# A helical minibinder on the alpha-tocopherol transfer protein-like protein of Bicyclus anynana

The surface this binder covered was largely hydrophobic, built from several helices with strands alongside and bordered by lysines and arginines. It belonged to the alpha-tocopherol transfer protein-like protein of Bicyclus anynana, possibly to just one domain of it. The binder was a minibinder of 73 residues in three helices.

Target sequence: MCTMRTLYPEFFGIFNPKTDCPGLFDMCHTVILPKLTNDHYRVYVTKCLNSEDYLQPLYYKYHITVAEYLKSHDYFCGVVMIVDVSISNFLSYIKKTDIIMMKKAINISIDGYGIRIKAIHVISDSKFLDNALAIVKPMLSAKIASRIHVHKSYEELHKIIPKEILPKDYGGEERSIKTLQEEWIEELSSEEHLSYLKVMNGATTNESCRQKSQFAEQYAGMPGTFRFLSVE

Starting binder: SALEVFAFILLMHLIAMLADSPEEVDQAVKAPLSFLSKEYGIDFDPNSEESQSKVYNKVVDILEEKEEEEAKQ

Co-folded model of the target and the binder:
Amino acid sequence: MCTMRTLYPEFFGIFNPKTDCPGLFDMCHTVILPKLTNDHYRVYVTKCLNSEDYLQPLYYKYHITVAEYLKSHDYFCGVVMIVDVSISNFLSYIKKTDIIMMKKAINISIDGYGIRIKAIHVISDSKFLDNALAIVKPMLSAKIASRIHVHKSYEELHKIIPKEILPKDYGGEERSIKTLQEEWIEELSSEEHLSYLKVMNGATTNESCRQKSQFAEQYAGMPGTFRFLSVE
Amino acid sequence: SALEVFAFILLMHLIAMLADSPEEVDQAVKAPLSFLSKEYGIDFDPNSEESQSKVYNKVVDILEEKEEEEAKQ
């Protein structure tokens, strides 16, 4: 992570979601679900809203502070994404994408945080997406081609992801995406988390597990032995 | 159609997130842009990040033109 902060300093710093990303949550809701899949994968949901703005730098800074939260609590595991574009007009998002910034952000995720996305489930009824996928899949490795799935509606997810995990928005038992997003904003803006970010930006090599809050207890998918990260 | 161009660009973003290395990220960007560059006659050097960015921006211009044309219908 020190190398990533040196290579890509524009992505890092003390980021407070309550004050530092106005408009981001009108653009999208993007949350990690409390419960893991049966295979013990973290479920990450992005619901694209119908906004005229795309705030790419703030989007990536937000996800980096989420990644730091997961790291500080030892919550990293394989990731399954749900990407809901069913109600979106993506034109404004696409118009404002910087491809170079996108590649940098993904490299931080891979090499900096070791994040591995095991599947993406897209909610879209677009026949054009199916056609584009059929054209591009032969150009991809078998691994990557096997990891992307398009679903016409959220009901198709119920065959793959248990309803106990899914938010109400998708016919599930978990709280709504909006509620989860509001709770994430509160937790990531807490004095504890902001102080942790300050320590990490000070380039220390010492890491410690953070104490679980009531919020963090919802996200602990595996009961069992507590382990503190070693202090070197 | 605008929706066709949109689908390729959305797919590019999704495939890039599935990558496990910088090389796979680069391939995820190249594949949809290679198809679109051929489809619309855009010069493309897939080994140049500058060219990748330029082709992407031209594809966005095409998307905007198609959206405006379709809105008039």
């Amino acid at each position: 992570m020190c190398t990533m902060r040196t290579l890509y300093p524009e992505f890092f710093g003390i980021f407070n979601p309550k004050t530092d990303c106005p408009g981001l949550f009108d653009m999208c809701h993007t949350v990690i679900l409390p419960k893991l899949t049966n295979d013990h994968y973290r479920v990450y949901v992005t619901k694209c809203l119908n906004s005229e703005d795309y705030l790419q730098p703030l989007y990536y800074k937000y996800h980096i502070t989420v990644a730091e939260y997961l790291k500080s609590h030892d919550y990293f595991c394989g990731v399954v994404m749900i990407v809901d574009v069913s109600i979106s007009n993506f034109l404004s998002y696409i118009k404002k994408t910087d491809i170079i910034m996108m590649k940098k952000a993904i490299n931080i995720s891979i090499d900096g945080y070791g994040i591995r996305i095991k599947a993406i489930h897209v909610i879209s009824d677009s026949k054009f997406l199916d056609n584009a996928l059929a054209i591009v899949k032969p150009m991809l490795s078998a691994k990557i081609a096997s990891r992307i799935h398009v679903h016409k509606s959220y009901e198709e997810l119920h065959k793959i992801i248990p309803k106990e995990i899914l938010p109400k928005d998708y016919g599930g038992e978990e709280r709504s995406i909006k509620t989860l997003q509001e709770e994430w904003i509160e937790e990531l803006s807490s004095e504890e988390h902001l102080s942790y970010l300050k320590v990490m930006n000070g380039a220390t090599t010492n890491e410690s597990c953070r104490q679980k809050s009531q919020f963090a207890e919802q996200y602990a998918g595996m009961p069992g032995t507590f382990r503190f990260l070693s202090v070197e | 159609s605008a929706l066709e161009v949109f689908a390729f660009i959305l797919l590019m973003h999704l495939i890039a997130m599935l990558a496990d290395s910088p090389e796979e990220v680069d391939q995820a960007v190249k594949a949809p842009l290679s198809f679109l560059s051929k489809e619309y006659g855009i010069d493309f050097d897939p080994n140049s990040e500058e060219s990748q960015s330029k082709v992407y921006n031209k594809v966005v211009d095409i998307l905007e033109e198609k959206e405006e044309e379709e809105a008039k219908q």

In the starting complex, binder helix 1 supplied most of the nonpolar contact, running from target F128 to I120 and I148. The following loop and helix 2 met the target's basic R116, K143, R147 and K103, while helix 3 lay along its stretch from L91 to K103. Nothing was measured at the bench; every structure and every effect described here was computed.

## The charged rim and the face of helix 1

When E49D was introduced, the predicted complex was no different in strength. The glutamate on binder helix 3 had formed a salt bridge with target K103, and the shorter aspartate kept it while also touching target I100. With the charge preserved, length seemed to matter little. The starting design remained the running best.

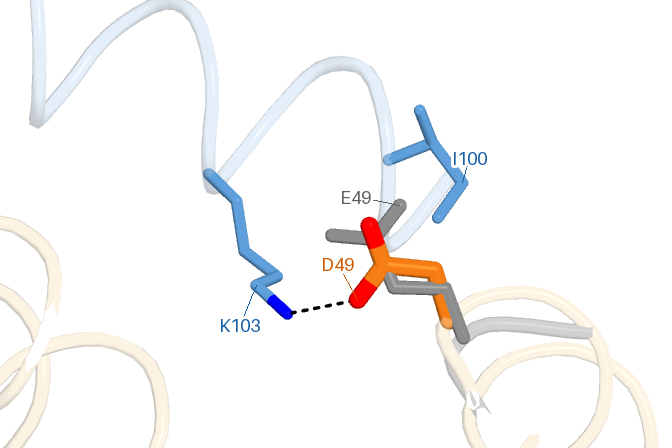
E49D beside target I100 and K103, with the old side chain in gray, the new one in orange and target residues in blue. Dashes in these pictures mark polar contacts in a single prediction; the text counts only contacts that most of the models share.

Against the target, S1F+M12Y+L14W made for a worse binder in the prediction. The N-terminal phenylalanine found no lasting partner. On helix 1, Y12 added target M102 to the methionine's contact with I99, while W14 kept target V83 and I120 but exchanged I148 for F90. Nearby, binder L18 also lost target I148. The larger rings may have crowded this face, though no single replacement could be blamed.

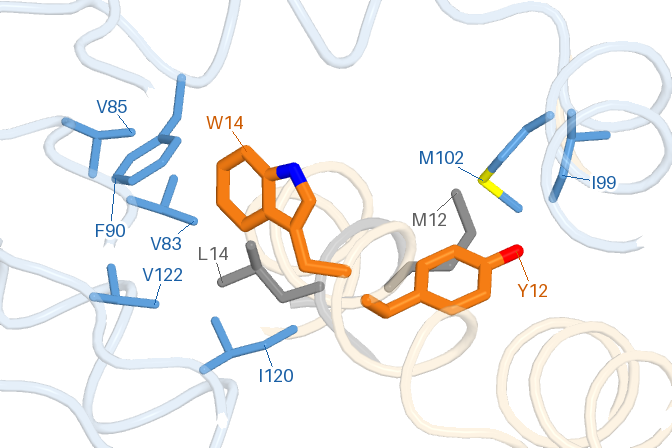
L14W and M12Y among target V83, F90, I99, M102 and I120.

The E24A mutant behaved, computationally, as the equal of the running best. Alanine gave up the salt bridge from helix 2 to target K143 and made no steady contact of its own. Binder D20 also paired with that lysine in the running best, which may explain why E24 was dispensable.

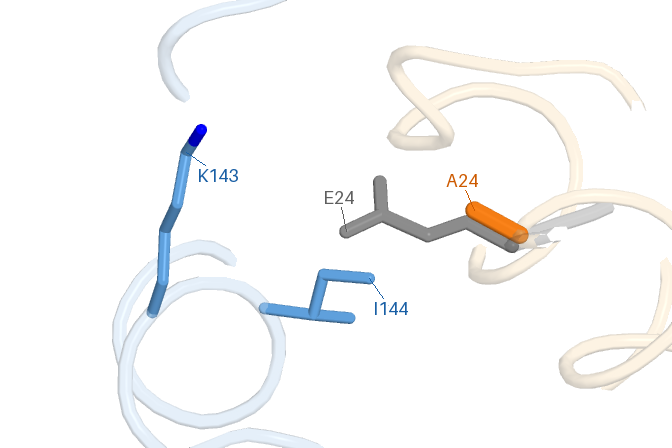
E24A next to target K143 and I144.

For I15Y+V29L+V60L, the call was that predicted binding stayed flat. Y15 on helix 1 reached target I144 as well as L140, L29 on helix 2 added target I99 to K103, and L60 on helix 3 stayed against target K95. The binder shifted, with its E4 and A7 leaving target F128 and its L3 gaining target N131, A132 and I135. The extra bulk rearranged the interface for no net benefit.

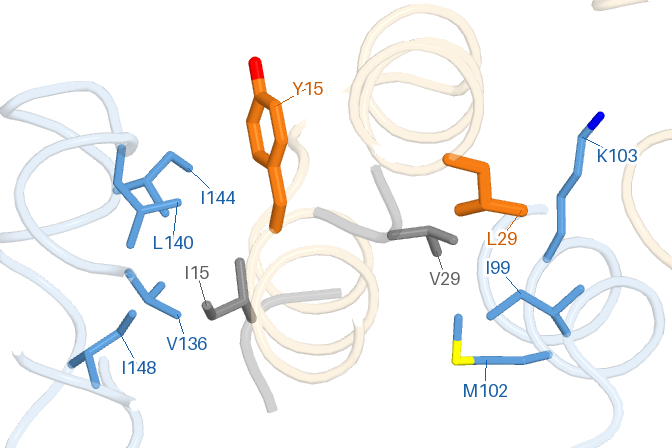
I15Y and V29L with target I99, K103, L140 and I144.

Carrying A16W+A19V+F35V, the modelled complex appeared less stable than the running best. Tryptophan on helix 1 rested on target I99 and M102, where alanine had only grazed the surface, and V19 in the loop remained marginal. On helix 2, shrinking F35 removed its contact with target I135. That lost packing or the bulk of W16 could have been responsible.

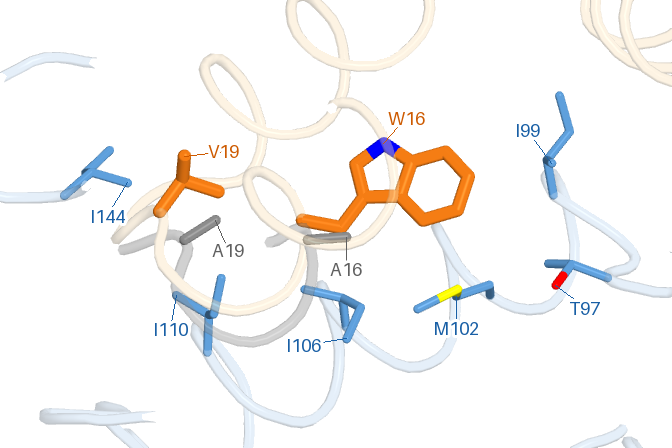
A16W and A19V near target I99, M102, I106, I110 and I144.

## Around the target's I94 to N107 stretch

With Q52W introduced, the complex was predicted to be neither tighter nor weaker. The glutamine on helix 3 had hydrogen-bonded to target K103; tryptophan lay against the lysine instead, and binder V29 lost touch with it. Lysine offers a nonpolar stem as well as a charged tip, so either kind of contact could plausibly serve.

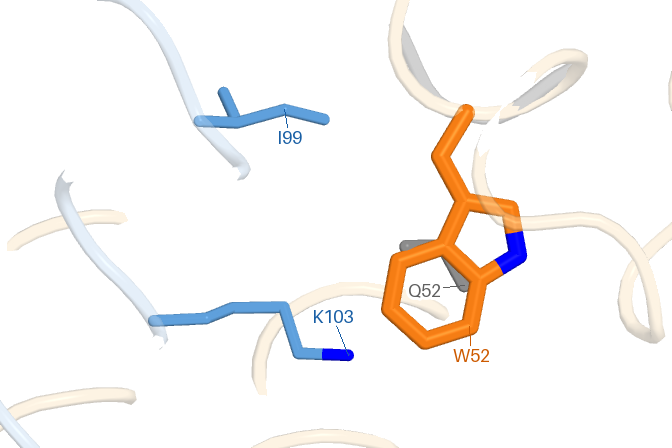
Q52W with target I99 and K103.

Y56F made for an unchanged binder in the calculation. Removing the hydroxyl from this helix 3 residue cost a hydrogen bond to the backbone of target I94, but the ring stayed on target T97 and I99. The bond evidently contributed little.

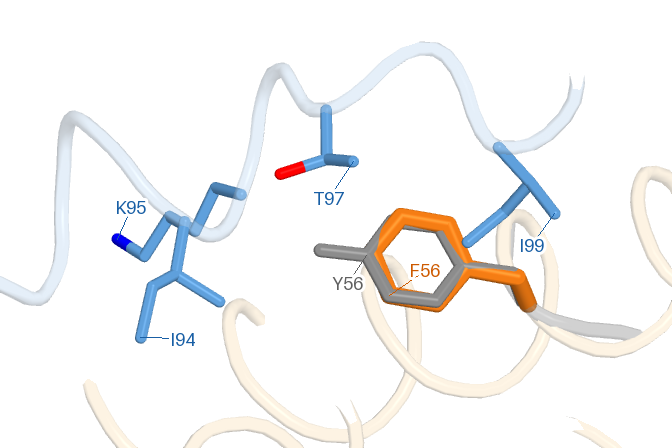
Y56F beside target I94, K95, T97 and I99.

The P22L mutant was likewise modelled as equivalent to the running best. At the beginning of helix 2, proline and leucine both leaned on target N107. A polar partner presumably offered little reward for a larger hydrophobic group.

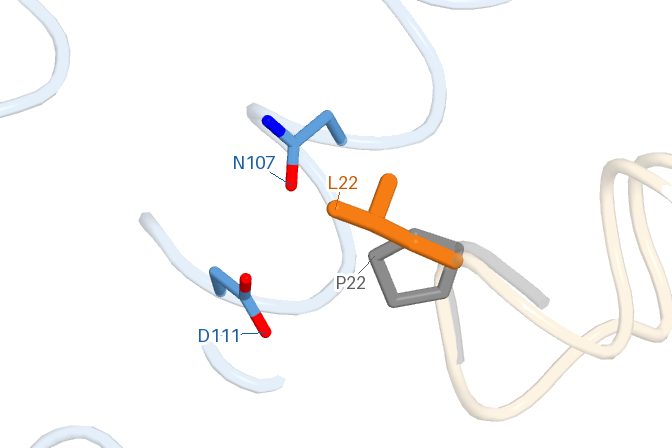
P22L near target N107 and D111.

The call for H13Y+P32A+Q52K was that predicted binding fell sharply. Y13 on helix 1 retained the histidine's hydrogen bond to target T97 and its packing on T97 and M102, and added I94. Alanine on helix 2 lost the contact that P32 had made with target V136. K52 put a positive charge close to target K103 where there had been a hydrogen bond, and the whole binder shifted. Repulsion and lost packing were the likelier causes, although neither was isolated.

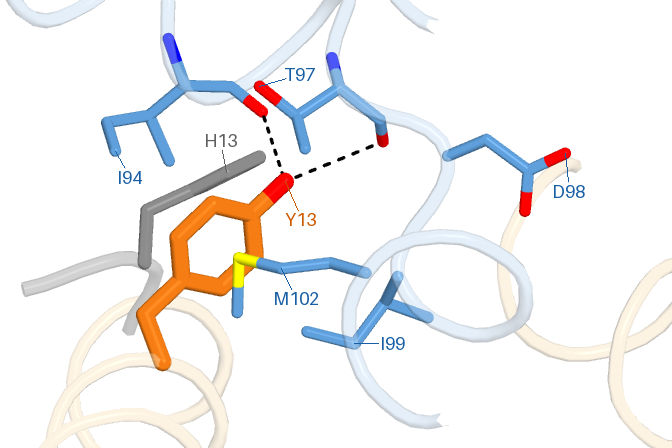
H13Y among target I94, T97, I99 and M102.

## The edges of the footprint and helix 3

With L3W+A19G+E24M, the computed complex looked as stable as the running best. W3, near the start of helix 1, added target S126 to the leucine's contact with F128, and G19 hardly met the target. M24 traded the salt bridge with target K143 for packing on I144, while binder D20 lost its bridge to target R116. These edges appeared tolerant, unless gains and losses had cancelled.

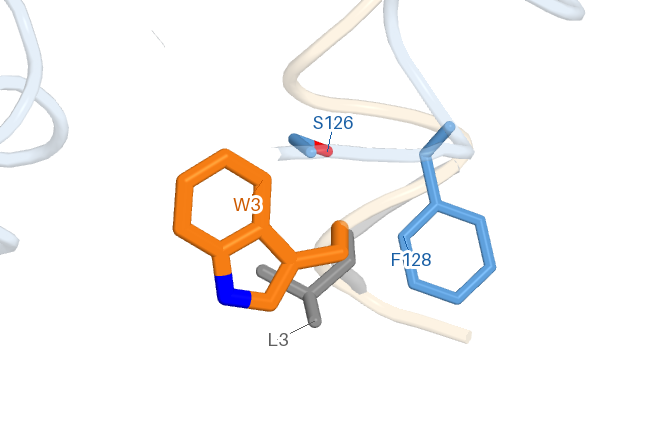
L3W with target S126 and F128.

When E49A was introduced, the predicted strength of the complex did not change. The salt bridge to target K103 disappeared and nothing took its place. Like aspartate earlier, alanine was tolerated, perhaps because binder D26 and Q52 were also placed to engage that lysine.

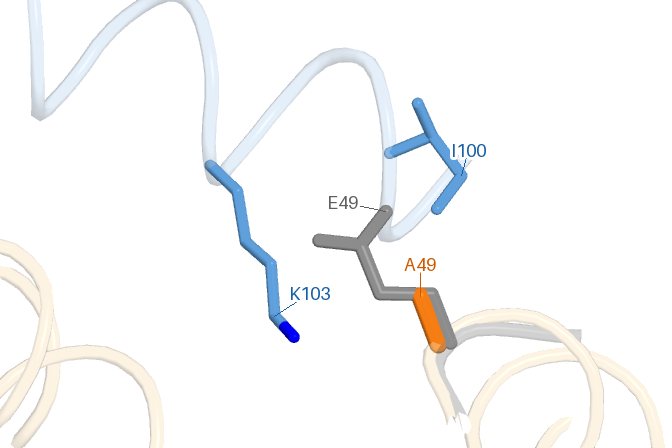
E49A near target I100 and K103.

Against the target, E24A+E49R+Y56W was expected to make a poorer binder. A24 again lost target K143, which had been harmless alone. R49 turned a salt bridge into a like-charge encounter with target K103. W56 kept its packing on target T97 and I99, but its backbone hydrogen bond moved from I94 to T97. Since removing the charge at 49 had cost nothing, reversing it was a reasonable suspect, though the bulkier ring or the loss of binder D20's bridge to target R116 may have contributed.

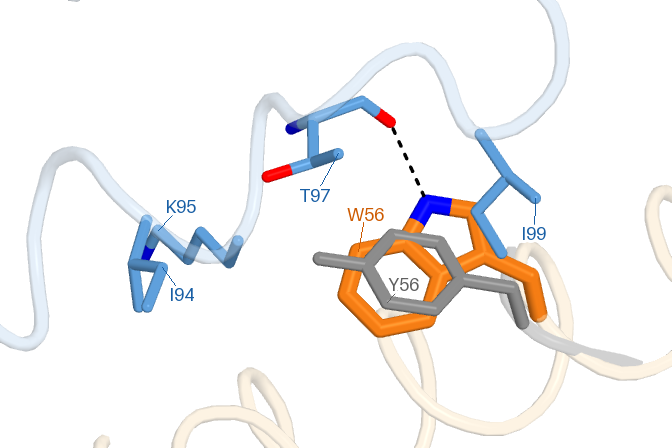
Y56W beside target I94, K95, T97 and I99.

The L3I mutant behaved in the prediction just like the running best. Isoleucine sat on target F128 as leucine had, suggesting that this end of helix 1 was indifferent to the branching of its hydrophobic side chain.

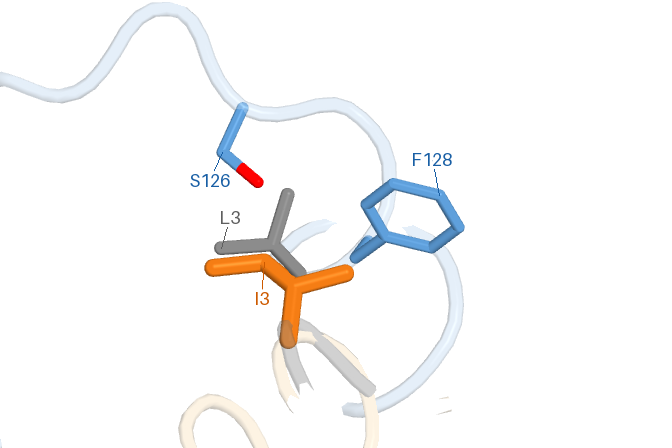
L3I with target S126 and F128.

For Q52L, computed binding came out flat. Leucine exchanged the hydrogen bond to target K103 for nonpolar contact, and binder V29 moved from that lysine to target I99. Position 52 had now accepted glutamine, tryptophan and leucine, all uncharged.

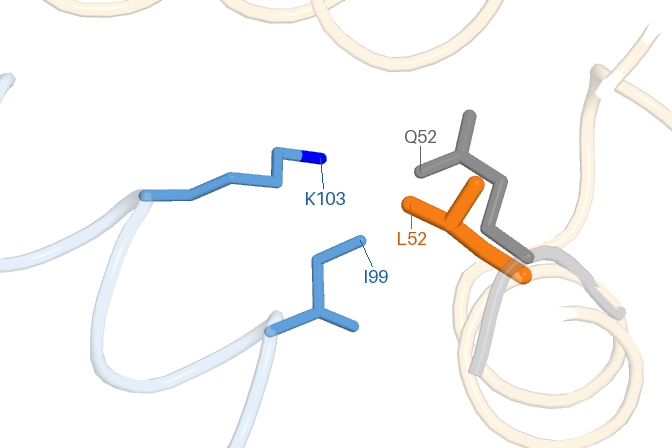
Q52L next to target I99 and K103.

Carrying S1A+Y56G+E67F, the complex was predicted to be less stable than the running best. A1 made no steady contact, and F67, late in helix 3, touched target L91 as the glutamate had. Glycine at 56 lost everything the tyrosine had done at target I94, T97 and I99. Given that phenylalanine had sufficed there, the missing ring was a plausible cause, as was glycine's poor fit in a helix.

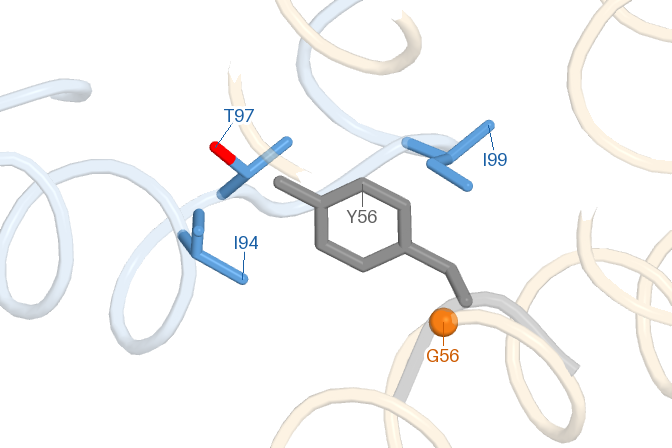
Y56G near target I94, T97 and I99.

## The I99 patch and the helix 1 interface

When V29Y was introduced, the modelled complex was tighter, and this mutant became the running best. Valine on helix 2 had touched target K103, whereas tyrosine spanned both K103 and I99. Helix 1 also adjusted, with binder E4 gaining a hydrogen bond to target N131 and binder L14 leaving target V83. Leucine at 29 had reached the same two residues without benefit, albeit alongside other replacements, so the broad ring or its hydroxyl may have made the difference.

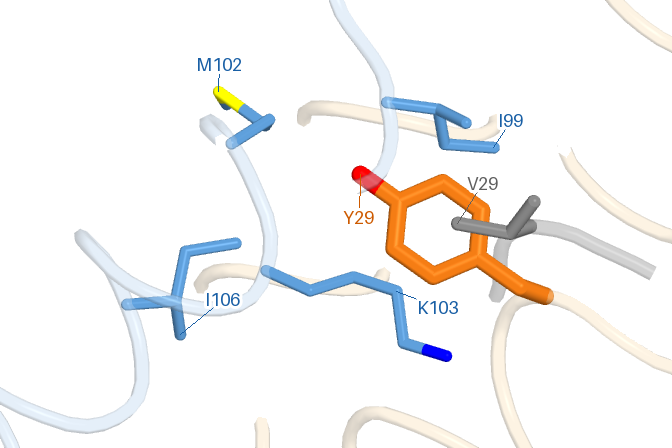
V29Y among target I99, M102, K103 and I106.

Added to V29Y, H13Y+I15Q+E67L made for a better predicted binder and took over as the running best. In this background H13 had packed only on target M102; tyrosine also reached F90 and I94 and hydrogen-bonded to T97. Q15 kept target L140 but gave up V136. L67 exchanged a salt bridge with target K95 for hydrophobic contact with L91.

Y13 was an attractive explanation, since its ring could meet nonpolar neighbours while its hydroxyl served a polar one. Yet H13Y had also been part of the sharply weakened mutant with P32A+Q52K, so its value could not be separated from its companions or its background.

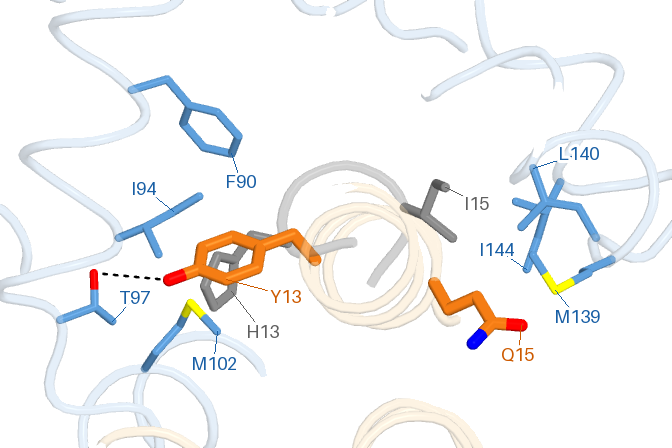
H13Y and I15Q with target F90, I94, T97, M102 and L140.

The L10E+M12E+N57Q mutant behaved as a compromised binder in the prediction and was not kept. L10 on helix 1 had nestled against target F90, L133 and V136, whereas glutamate only brushed the surface. Positions 12 and 57 had little contact before or after. Binder Y29 also lost the hydrogen bonds it had been making to the backbone of target I99 and K103. Placing a carboxylate against so hydrophobic a patch was the most likely cost.

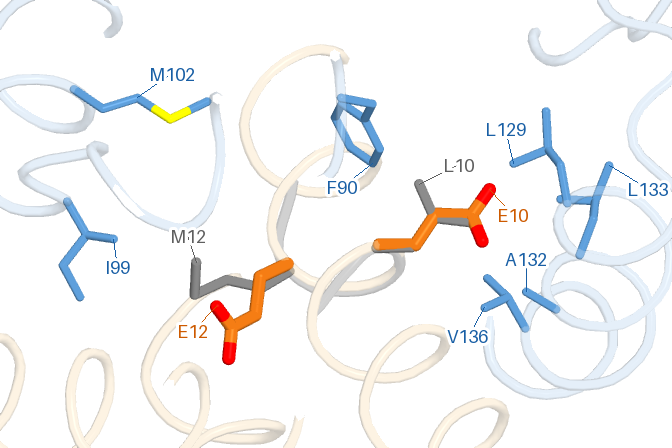
L10E and M12E near target F90, I99, M102, L133 and V136.

## What the target wants

The best design overall carried H13Y+I15Q+V29Y+E67L. It was predicted to bind better than the start, with a confidently modelled interface.

Final binder: SALEVFAFILLMYLQAMLADSPEEVDQAYKAPLSFLSKEYGIDFDPNSEESQSKVYNKVVDILEEKLEEEAKQ

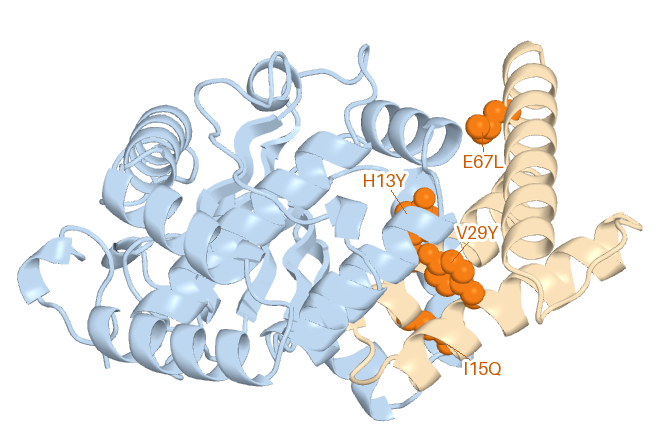
The whole final complex, with the target in pale blue, the binder in pale orange and the side chains that differ from the start as orange spheres.

The predictions favored a mostly hydrophobic helix 1, with binder F6, L10, L11, L14, M17 and L18 covering the target from F90 and V136 to I120 and I148. Binder D20 paired with target R116, K143 and R147, though it was never replaced. Tyrosine at binder position 29, across target I99 and K103, was the only replacement that improved predicted binding on its own. Tyrosine at 13, glutamine at 15 and leucine at 67 were favored as a set, and position 56 appeared to want a ring more than a hydroxyl.

Binder positions 3, 22, 24, 49 and 52 tolerated the single replacements tried, even where a salt bridge or hydrogen bond was lost. On the weaker evidence of combined mutants, the predictions argued against positive charge at 49 or 52 beside target K103, an acid at 10, tryptophan at 14 or 16, and smaller side chains at 32, 35 or 56.